The target is Immunity protein 42 from Pseudomonas, possibly just one domain of it.

Target sequence: MIFGDPINFAILMKYIPQWNQNGSYKNGMFHFIIDSAIFPEVAGVATLGGDVKCVKSDNALVKPVDDSKLFHMDAKNAFLLMLEGMLPARLGVEVDEGFVEDYRFHASSNNLEEFGCFVFAVGYKNKIRILGANLNCLRSEGDSIAGLELVKVSEVIVDKEQIAEIISDVVKEYESAREIW

Starting binder, a 93-residue minibinder: DDDDDRRDDNLRKLERLVRALAGLIGQLMEIFKDDDDDDDDDLDADESAFLLEFLDYLEDYVRDFFREHGLDDRRGREEFERLRERILRYGRR

Modelled complex:
């Protein structure tokens, strides 16, 4: 149910067979817990196969890219730089012809993003820095985005090996989940 | 003095976690009640068992945290007992 230490970093995942209307998908709960903050804080139906796929393969939690600058800079500035590189429109930033979205630090999964929550991860030596925020405070004001000052970024720094173990346990639990609890 | 600040910070984080997880349990209870076919029995046995398992995890985590720091968890137990009673009232016999 909860994988890791929720005061530091954990994933909450639980298969709920009652939520499978057609029996084709494993539905349940999927949340990140970063420095005691839960992403998302709202209970909702997650298609667990999608979320597990997100963290299993080309995710920065499993395959972190090292970047000393992003690892050591202010947490909110690091988060916003990684968000701008991936989804500049969320920050009201117009891009040039030839712009390429940068997903190297992308760590959030489908259920988080459905509720406006984004997570990035960046490595340095044997550590990984995990940064998460709920972006629902952002709003369009004409050609710009308001509410950036309200963005609260949660941060933890943990061992790369510990995160790998958490992800492995989540994947094993998902793969072992059956039609009963 | 630094130890006091670190302890207070850890207690604030624990309180935030407890509030958020208990909030999720409450939201789940409302979702389960809305999805049930029988209005006279808002939670089935599997739903009740899941919510109680989740609550048991949270109580054990809080108890272990307070034990590690030599603290008394009475307030937390009272809140968890009230939530447990709500779950049991809606659960199957």
């Amino acid at each position: 149910m909860i994988f890791g230490d929720p005061i530091n970093f954990a994933i909450l995942m639980k298969y709920i067979p009652q939520w499978n209307q057609n029996g084709s998908y494993k539905n349940g709960m999927f949340h990140f817990i970063i420095d005691s903050a839960i992403f998302p804080e709202v209970a909702g139906v997650a298609t667990l196969g999608g979320d597990v796929k997100c963290v299993k393969s080309d995710n920065a939690l499993v395959k972190p890219v090292d970047d000393s600058k992003l690892f050591h800079m202010d947490a909110k500035n690091a988060f916003l730089l990684m968000l701008e590189g991936m989804l500049p429109a969320r920050l009201g930033v117009e891009v040039d012809e030839g712009f390429v979205e940068d997903y190297r630090f992308h760590a959030s999964s489908n259920n988080l993003e459905e509720f406006g929550c984004f997570v990035f991860a960046v490595g340095y030596k044997n550590k990984i820095r995990i940064l998460g925020a709920n972006l629902n405070c952002l709003r369009s004001e004409g050609d710009s985005i308001a509410g950036l000052e309200l963005v609260k970024v949660s941060e933890v720094i943990v061992d790369k090996e510990q995160i790998a173990e958490i992800i492995s346990d989540v994947v094993k639990e998902y793969e072992s989940a059956r039609e009963i609890w | 003095d630094d130890d006091d600040d670190r302890r207070d910070d850890n207690l604030r984080k624990l309180e935030r976690l407890v509030r958020a997880l208990a909030g999720l349990i409450g939201q789940l209870m409302e979702i389960f009640k809305d999805d049930d076919d029988d209005d006279d029995d808002d939670l089935d046995a599997d739903e009740s068992a899941f919510l109680l398992e989740f609550l048991d995890y949270l109580e054990d985590y809080v108890r272990d945290f307070f034990r590690e720091h030599g603290l008394d968890d009475r307030r937390g137990r009272e809140e968890f007992e009230r939530l447990r009673e709500r779950i049991l009232r809606y659960g199957r016999r």

All structures and binding outcomes here are model predictions, and none was measured.

## Mutant 1: Leu24Ala and Phe54Met

Changing the binder's Leu24 to Ala and Phe54 to Met gave a mutant that ranked worse than the starting design, the initial reference. Leu24, on helix 1, had rested against target Met29, His31 and Ala43, whereas alanine only grazed Ile38 and Ala43. On helix 2, Met54 kept the phenylalanine's contact with target Met1 but lost Leu12. Both changes removed hydrophobic contact, so either could have been responsible.

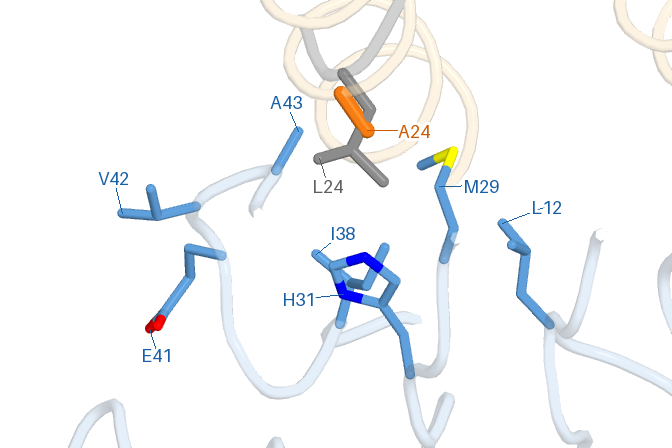
Leu24Ala near target Met29, His31, Ile38 and Ala43, with the old side chain in gray, the new one in orange and target residues in blue. Each close-up shows one of several predicted models, with close polar atoms joined by dashes; the description keeps to bonds found in a majority of the models.

## Mutant 2: Leu21Met and Leu88Glu

With Leu21Met and Leu88Glu, the binder ranked about the same as the reference. Leu21, on helix 1, had touched target Ile38, and the longer methionine also reached Ile2 and Leu12, though to no evident benefit. Position 88, on helix 3, made no lasting target contact as either residue. Neither change was kept.

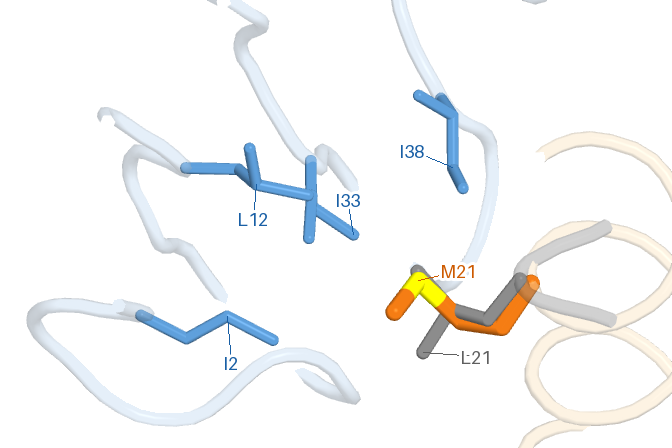
Leu21Met beside target Ile2, Leu12, Ile33 and Ile38.

## Mutant 3: Gln27Glu and Phe50Met

Gln27Glu and Phe50Met left the ranking essentially unchanged. On helix 1, Gln27 had hydrogen-bonded to the backbone of target Glu41 and Ala43, and glutamate kept only the bond to Ala43. On helix 2, Phe50 had lain against target Met1, Lys14, Met29 and Trp181, while methionine met Lys14 and Ile16. Both replacements were fairly close in size to the originals, which may explain the tolerance.

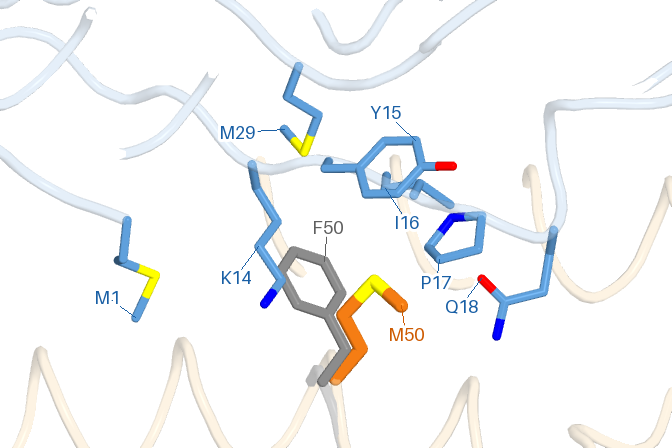
Phe50Met with target Met1, Lys14, Ile16 and Met29.

## Mutant 4: Ala20Gly and Leu58Phe

The model judged the mutant with Ala20Gly and Leu58Phe far more likely to bind, and it became the reference. Leu58, on helix 2, had made no consistent target contact, but phenylalanine reached Ile2 and Leu12, hydrophobic residues on the target's strands. On helix 1, losing the methyl group at position 20 left only a faint contact with target Ile38.

The interface also shifted: binder Leu17 picked up target Ile33, while binder Leu28 lost Met29 and Ala43. The ring filling a hydrophobic gap is an appealing explanation, but glycine may also have let helix 1 settle differently.

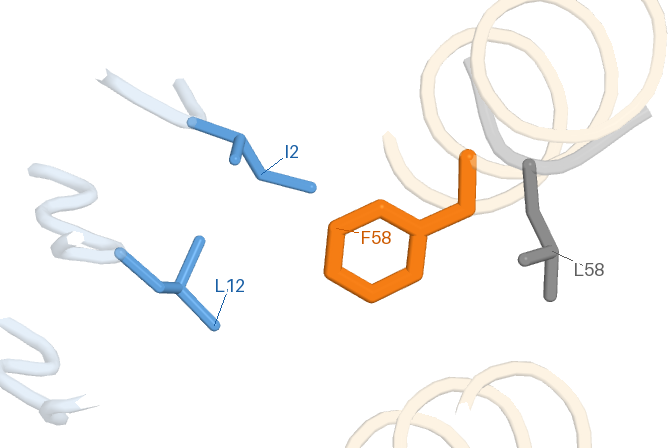
Leu58Phe next to target Ile2 and Leu12.

## Mutant 5: Leu24Met and Phe32Arg

Leu24Met with Phe32Arg ranked far worse than the new reference. Leu24 had been nestled among target Met29, His31, Ile38, Glu41 and Ala43, and methionine lost Met29 and Ala43. Further along helix 1, Phe32 had leaned on target Ile16 and Gln18, whereas arginine merely brushed Trp19. Placing a charge by this largely hydrophobic patch may have hurt, as may the poorer fit at 24.

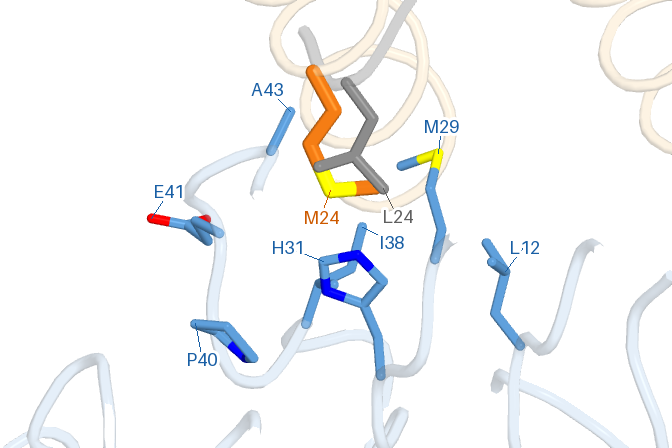
Leu24Met among target Met29, His31, Ile38, Glu41 and Ala43.

## Mutant 6: Leu24Gln and Leu28Arg

Swapping Leu24 for Gln and Leu28 for Arg made binding far less likely, by the model. In the reference, Leu24 had occupied its site around target Met29, His31 and Ile38, and Leu28, a helical turn away, had touched target Trp19. The mutant could not be placed reliably on the target, so its contacts are unknown. Presumably the polar side chains spoiled the hydrophobic face of helix 1.

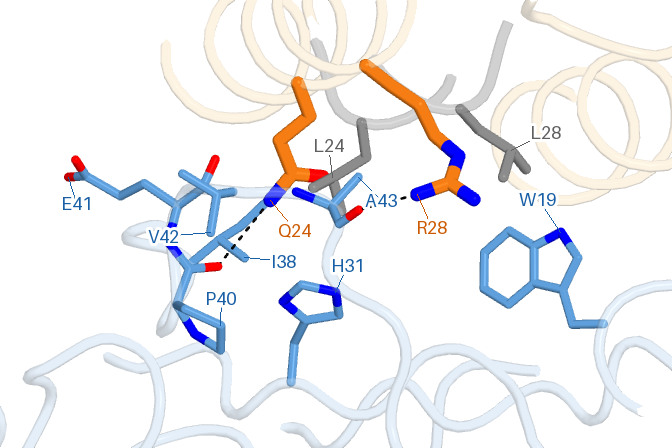
Leu24Gln and Leu28Arg with target Trp19, His31, Ile38 and Ala43.

## Mutant 7: Leu21Val and Phe58Leu

Next came Leu21Val and Phe58Leu, which ranked far worse. Leu21 had spanned target Ile2 and Ile38, but the shorter valine scarcely reached Ile38. Returning position 58 to leucine removed its contacts with target Ile2 and Leu12. Gly20 was still present, so it could not sustain the earlier gain in this setting. That fits an important role for Phe58, although the valine prevents a clean test.

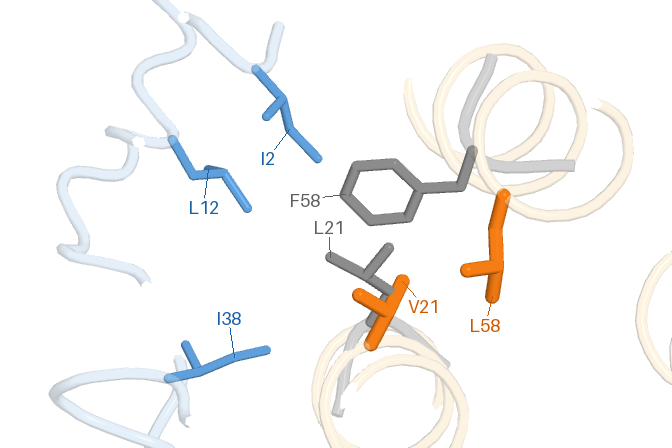
Leu21Val and Phe58Leu near target Ile2, Leu12 and Ile38.

## Mutant 8: Leu14Ala and Glu47Gln

Leu14Ala and Glu47Gln made no clear difference to the ranking. Alanine on helix 1 gave up the leucine's contact with target Ile7, and position 47 on helix 2 only skimmed target Gln18, charged or not. Both positions seemed peripheral, and the reference stayed.

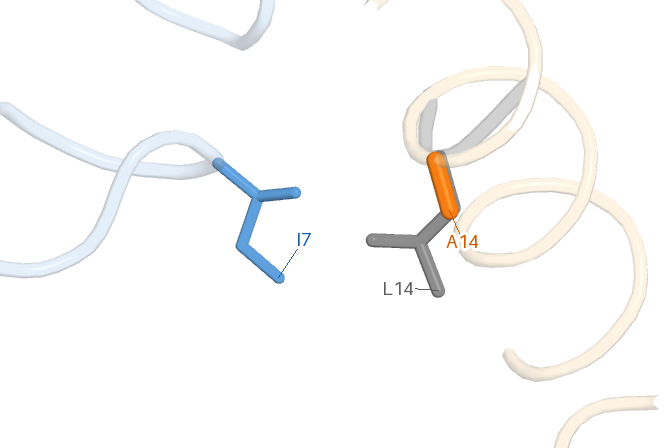
Leu14Ala beside target Ile7.

## Mutant 9: Leu21Glu and Phe50Pro

The binder carrying Leu21Glu and Phe50Pro was far less likely to bind, according to the model. Glu21 still met target Ile38 but lost Ile2, and it brought a charge to a hydrophobic surface. Phe50 had covered target Lys14, Ile16, Pro17 and Gln18, while proline was left with glancing contacts to Lys14 and Gln18. Unlike the methionine tolerated earlier, proline lacks a backbone NH and may have disturbed helix 2.

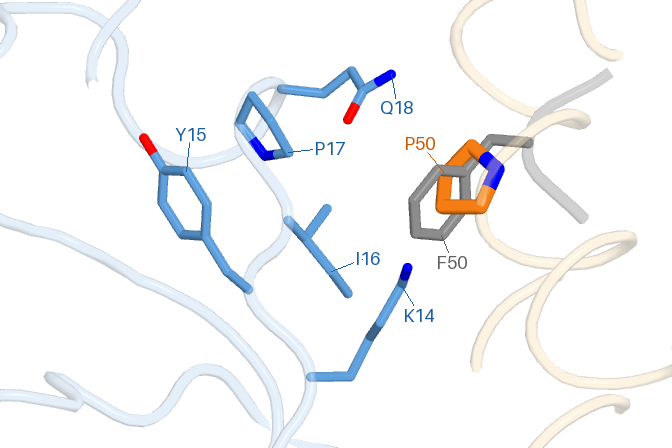
Phe50Pro alongside target Lys14, Ile16, Pro17 and Gln18.

## Mutant 10: Leu21Phe and Tyr57Met

Leu21Phe together with Tyr57Met ranked worse. Phe21 kept the leucine's contacts with target Ile2 and Ile38 and added Ile33. On helix 2, Tyr57 had touched target Met1 and hydrogen-bonded to the backbone of Ile2; methionine touched both residues without that bond. The contacts do not clearly explain the drop, though a rigid ring at 21 might have crowded the site.

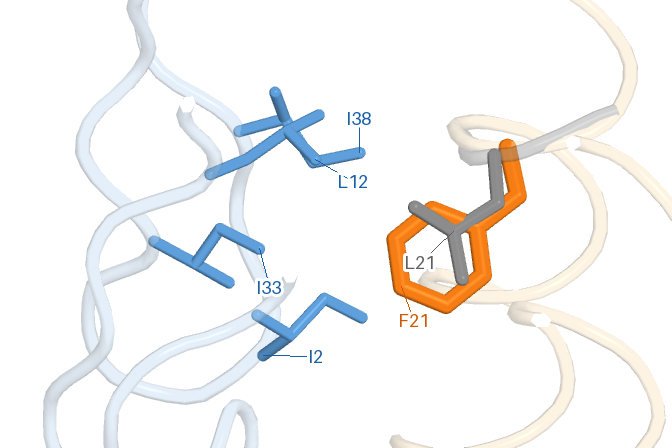
Leu21Phe among target Ile2, Leu12, Ile33 and Ile38.

## Mutant 11: Leu21Gln and Gln27Asn

A far worse ranking followed from Leu21Gln and Gln27Asn. The polar Gln21 hardly engaged target Ile2 and Ile38, where leucine had sat snugly. Asn27 still touched target Ala43 but lost Val42 and the hydrogen bonds to the backbone of Glu41 and Ala43. Since glutamate had kept a bond to this loop, asparagine was probably too short. Either change could account for the result.

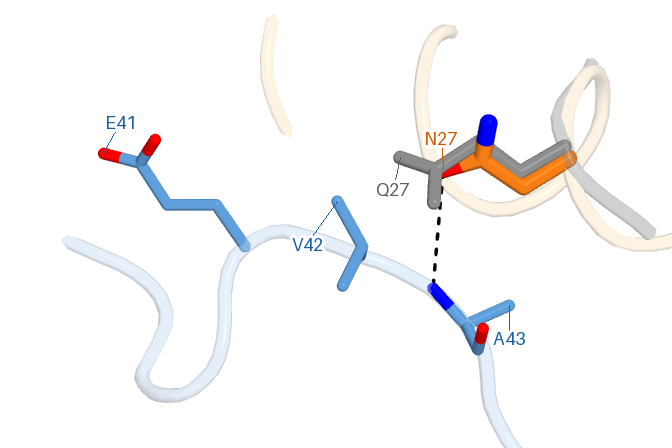
Gln27Asn by target Glu41, Val42 and Ala43.

## Mutant 12: Asp46Val and Phe54Pro

Asp46Val and Phe54Pro, both on helix 2, left the binder ranking far worse. Asp46 had only grazed target Gln18, and valine made no regular contact. Phe54 had pressed against target Lys14 and Met29, and proline lost both. The proline is the likelier cause, since it both removed a large side chain and sat in the middle of a helix.

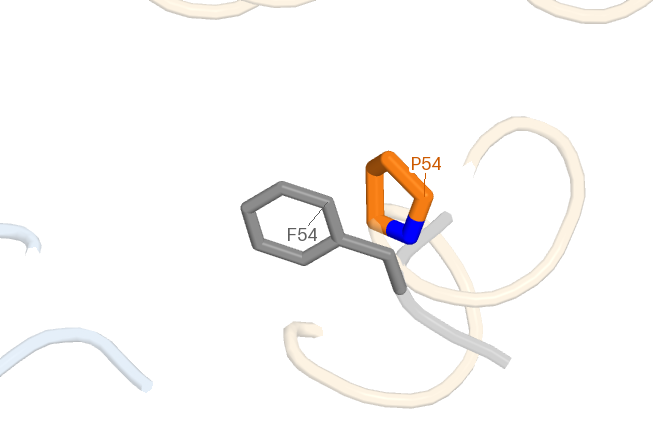
Phe54Pro, with the old binder laid onto the new pose and no target residue near enough to draw.

## Mutant 13: Asn10Tyr and Phe65Ile

The mutant with Asn10Tyr and Phe65Ile ranked level with the reference and was not kept. On helix 1, tyrosine turned a marginal contact with target Ile7 into a fuller one. On helix 2, Phe65 had covered target Asp5, Pro6 and Ile7, while isoleucine just brushed Pro6. Either the gain offset the loss, or neither mattered much.

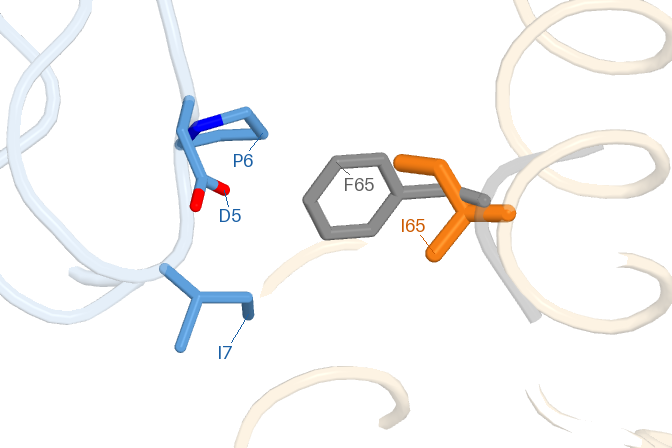
Phe65Ile near target Asp5, Pro6 and Ile7.

## Mutant 14: Tyr57Glu and Phe65Val

Tyr57Glu with Phe65Val ranked better, and this mutant became the reference. Glu57 traded the tyrosine's contact with target Met1 and its backbone bond to Ile2 for a salt bridge with target Lys14. Val65 retained only Pro6 from the loop that phenylalanine had covered, while binder Leu17 gained target Ser36 and Ile38.

The salt bridge is a plausible source of the gain, and one that methionine at 57 could not offer. However, the smaller residue at 65 may have contributed too.

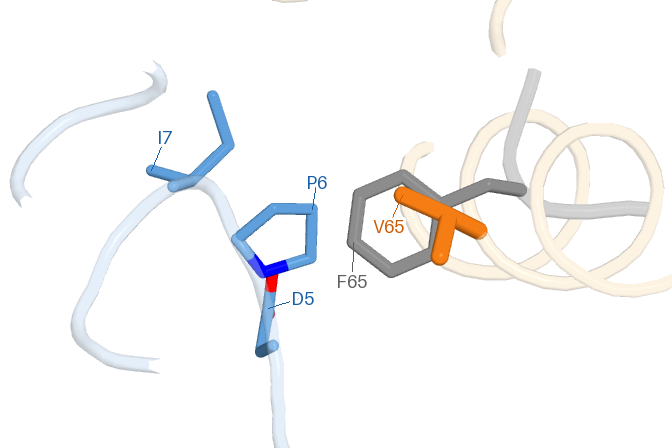
Phe65Val beside target Asp5, Pro6 and Ile7.

## Mutant 15: Leu21Met and Glu68Arg

By the model, Leu21Met and Glu68Arg made binding neither more nor less likely. Methionine touched target Ile2 and Ile38 more lightly than leucine had. On helix 2, Glu68 had sat near the like-charged target Asp5, and arginine formed a salt bridge with it. A better charge match might have been canceled by the looser fit at 21.

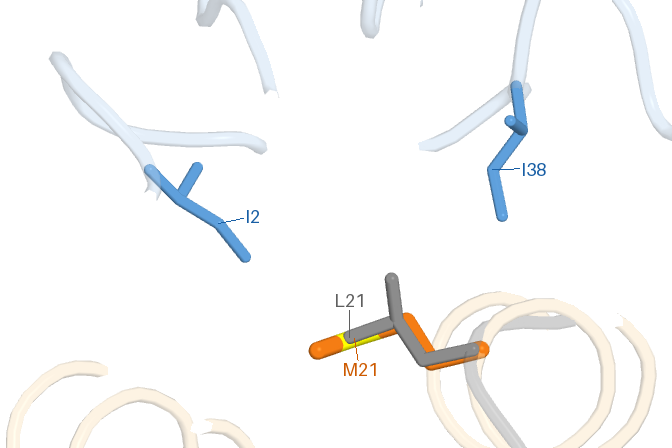
Leu21Met with target Ile2 and Ile38.

## Mutant 16: Gly26Leu and Glu68Arg

Paired with Gly26Leu, Glu68Arg again ranked about the same as the reference. Position 26, on helix 1, had no sustained target contact before or after, and Arg68 once more bridged to target Asp5. With no lost contact to mask a benefit, this salt bridge appeared to add little, perhaps because it was exposed to water.

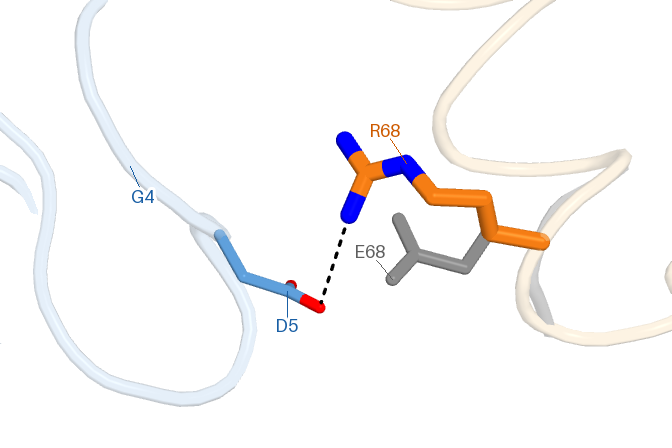
Glu68Arg near target Gly4 and Asp5.

## What the predictions favor

The best design was mutant 14, which carried Ala20Gly, Tyr57Glu, Leu58Phe and Phe65Val. It ranked far better than the start, with a confidently predicted interface.

Final sequence: DDDDDRRDDNLRKLERLVRGLAGLIGQLMEIFKDDDDDDDDDLDADESAFLLEFLDEFEDYVRDVFREHGLDDRRGREEFERLRERILRYGRR

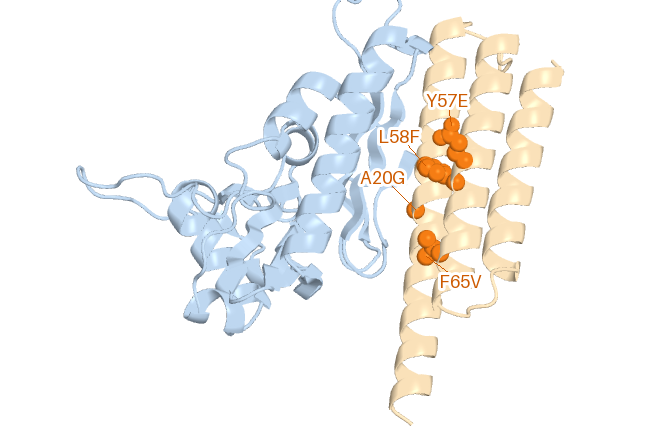
The whole final complex, with the target in pale blue, the binder in pale orange and side chains that differ from the start as orange spheres.

The predictions favor a hydrophobic face built from helices 1 and 2, though the changes came in pairs and individual roles remain inferences. At its center, the binder appears to need an aromatic ring at 58 against target Ile2 and Leu12, leucine or methionine at 21 by Ile2 and Ile38, and leucine at 24 among Met29, His31 and Ala43. Binder Leu28, Phe32, Phe50 and Phe54 extend that face across target Lys14 through Trp19 and onto Met29.

Around it, the model favors a side chain at 27 long enough to hydrogen-bond to the target's Glu41–Ala43 backbone, and Glu57 opposite target Lys14. Small residues suit binder positions 20 and 65, while a salt bridge from 68 to target Asp5 brought no clear gain. The things to avoid are short or polar side chains at 21 and 24, arginine at 28 or 32, and proline within helix 2. Extra contacts alone, as with Phe21, did not ensure a better ranking.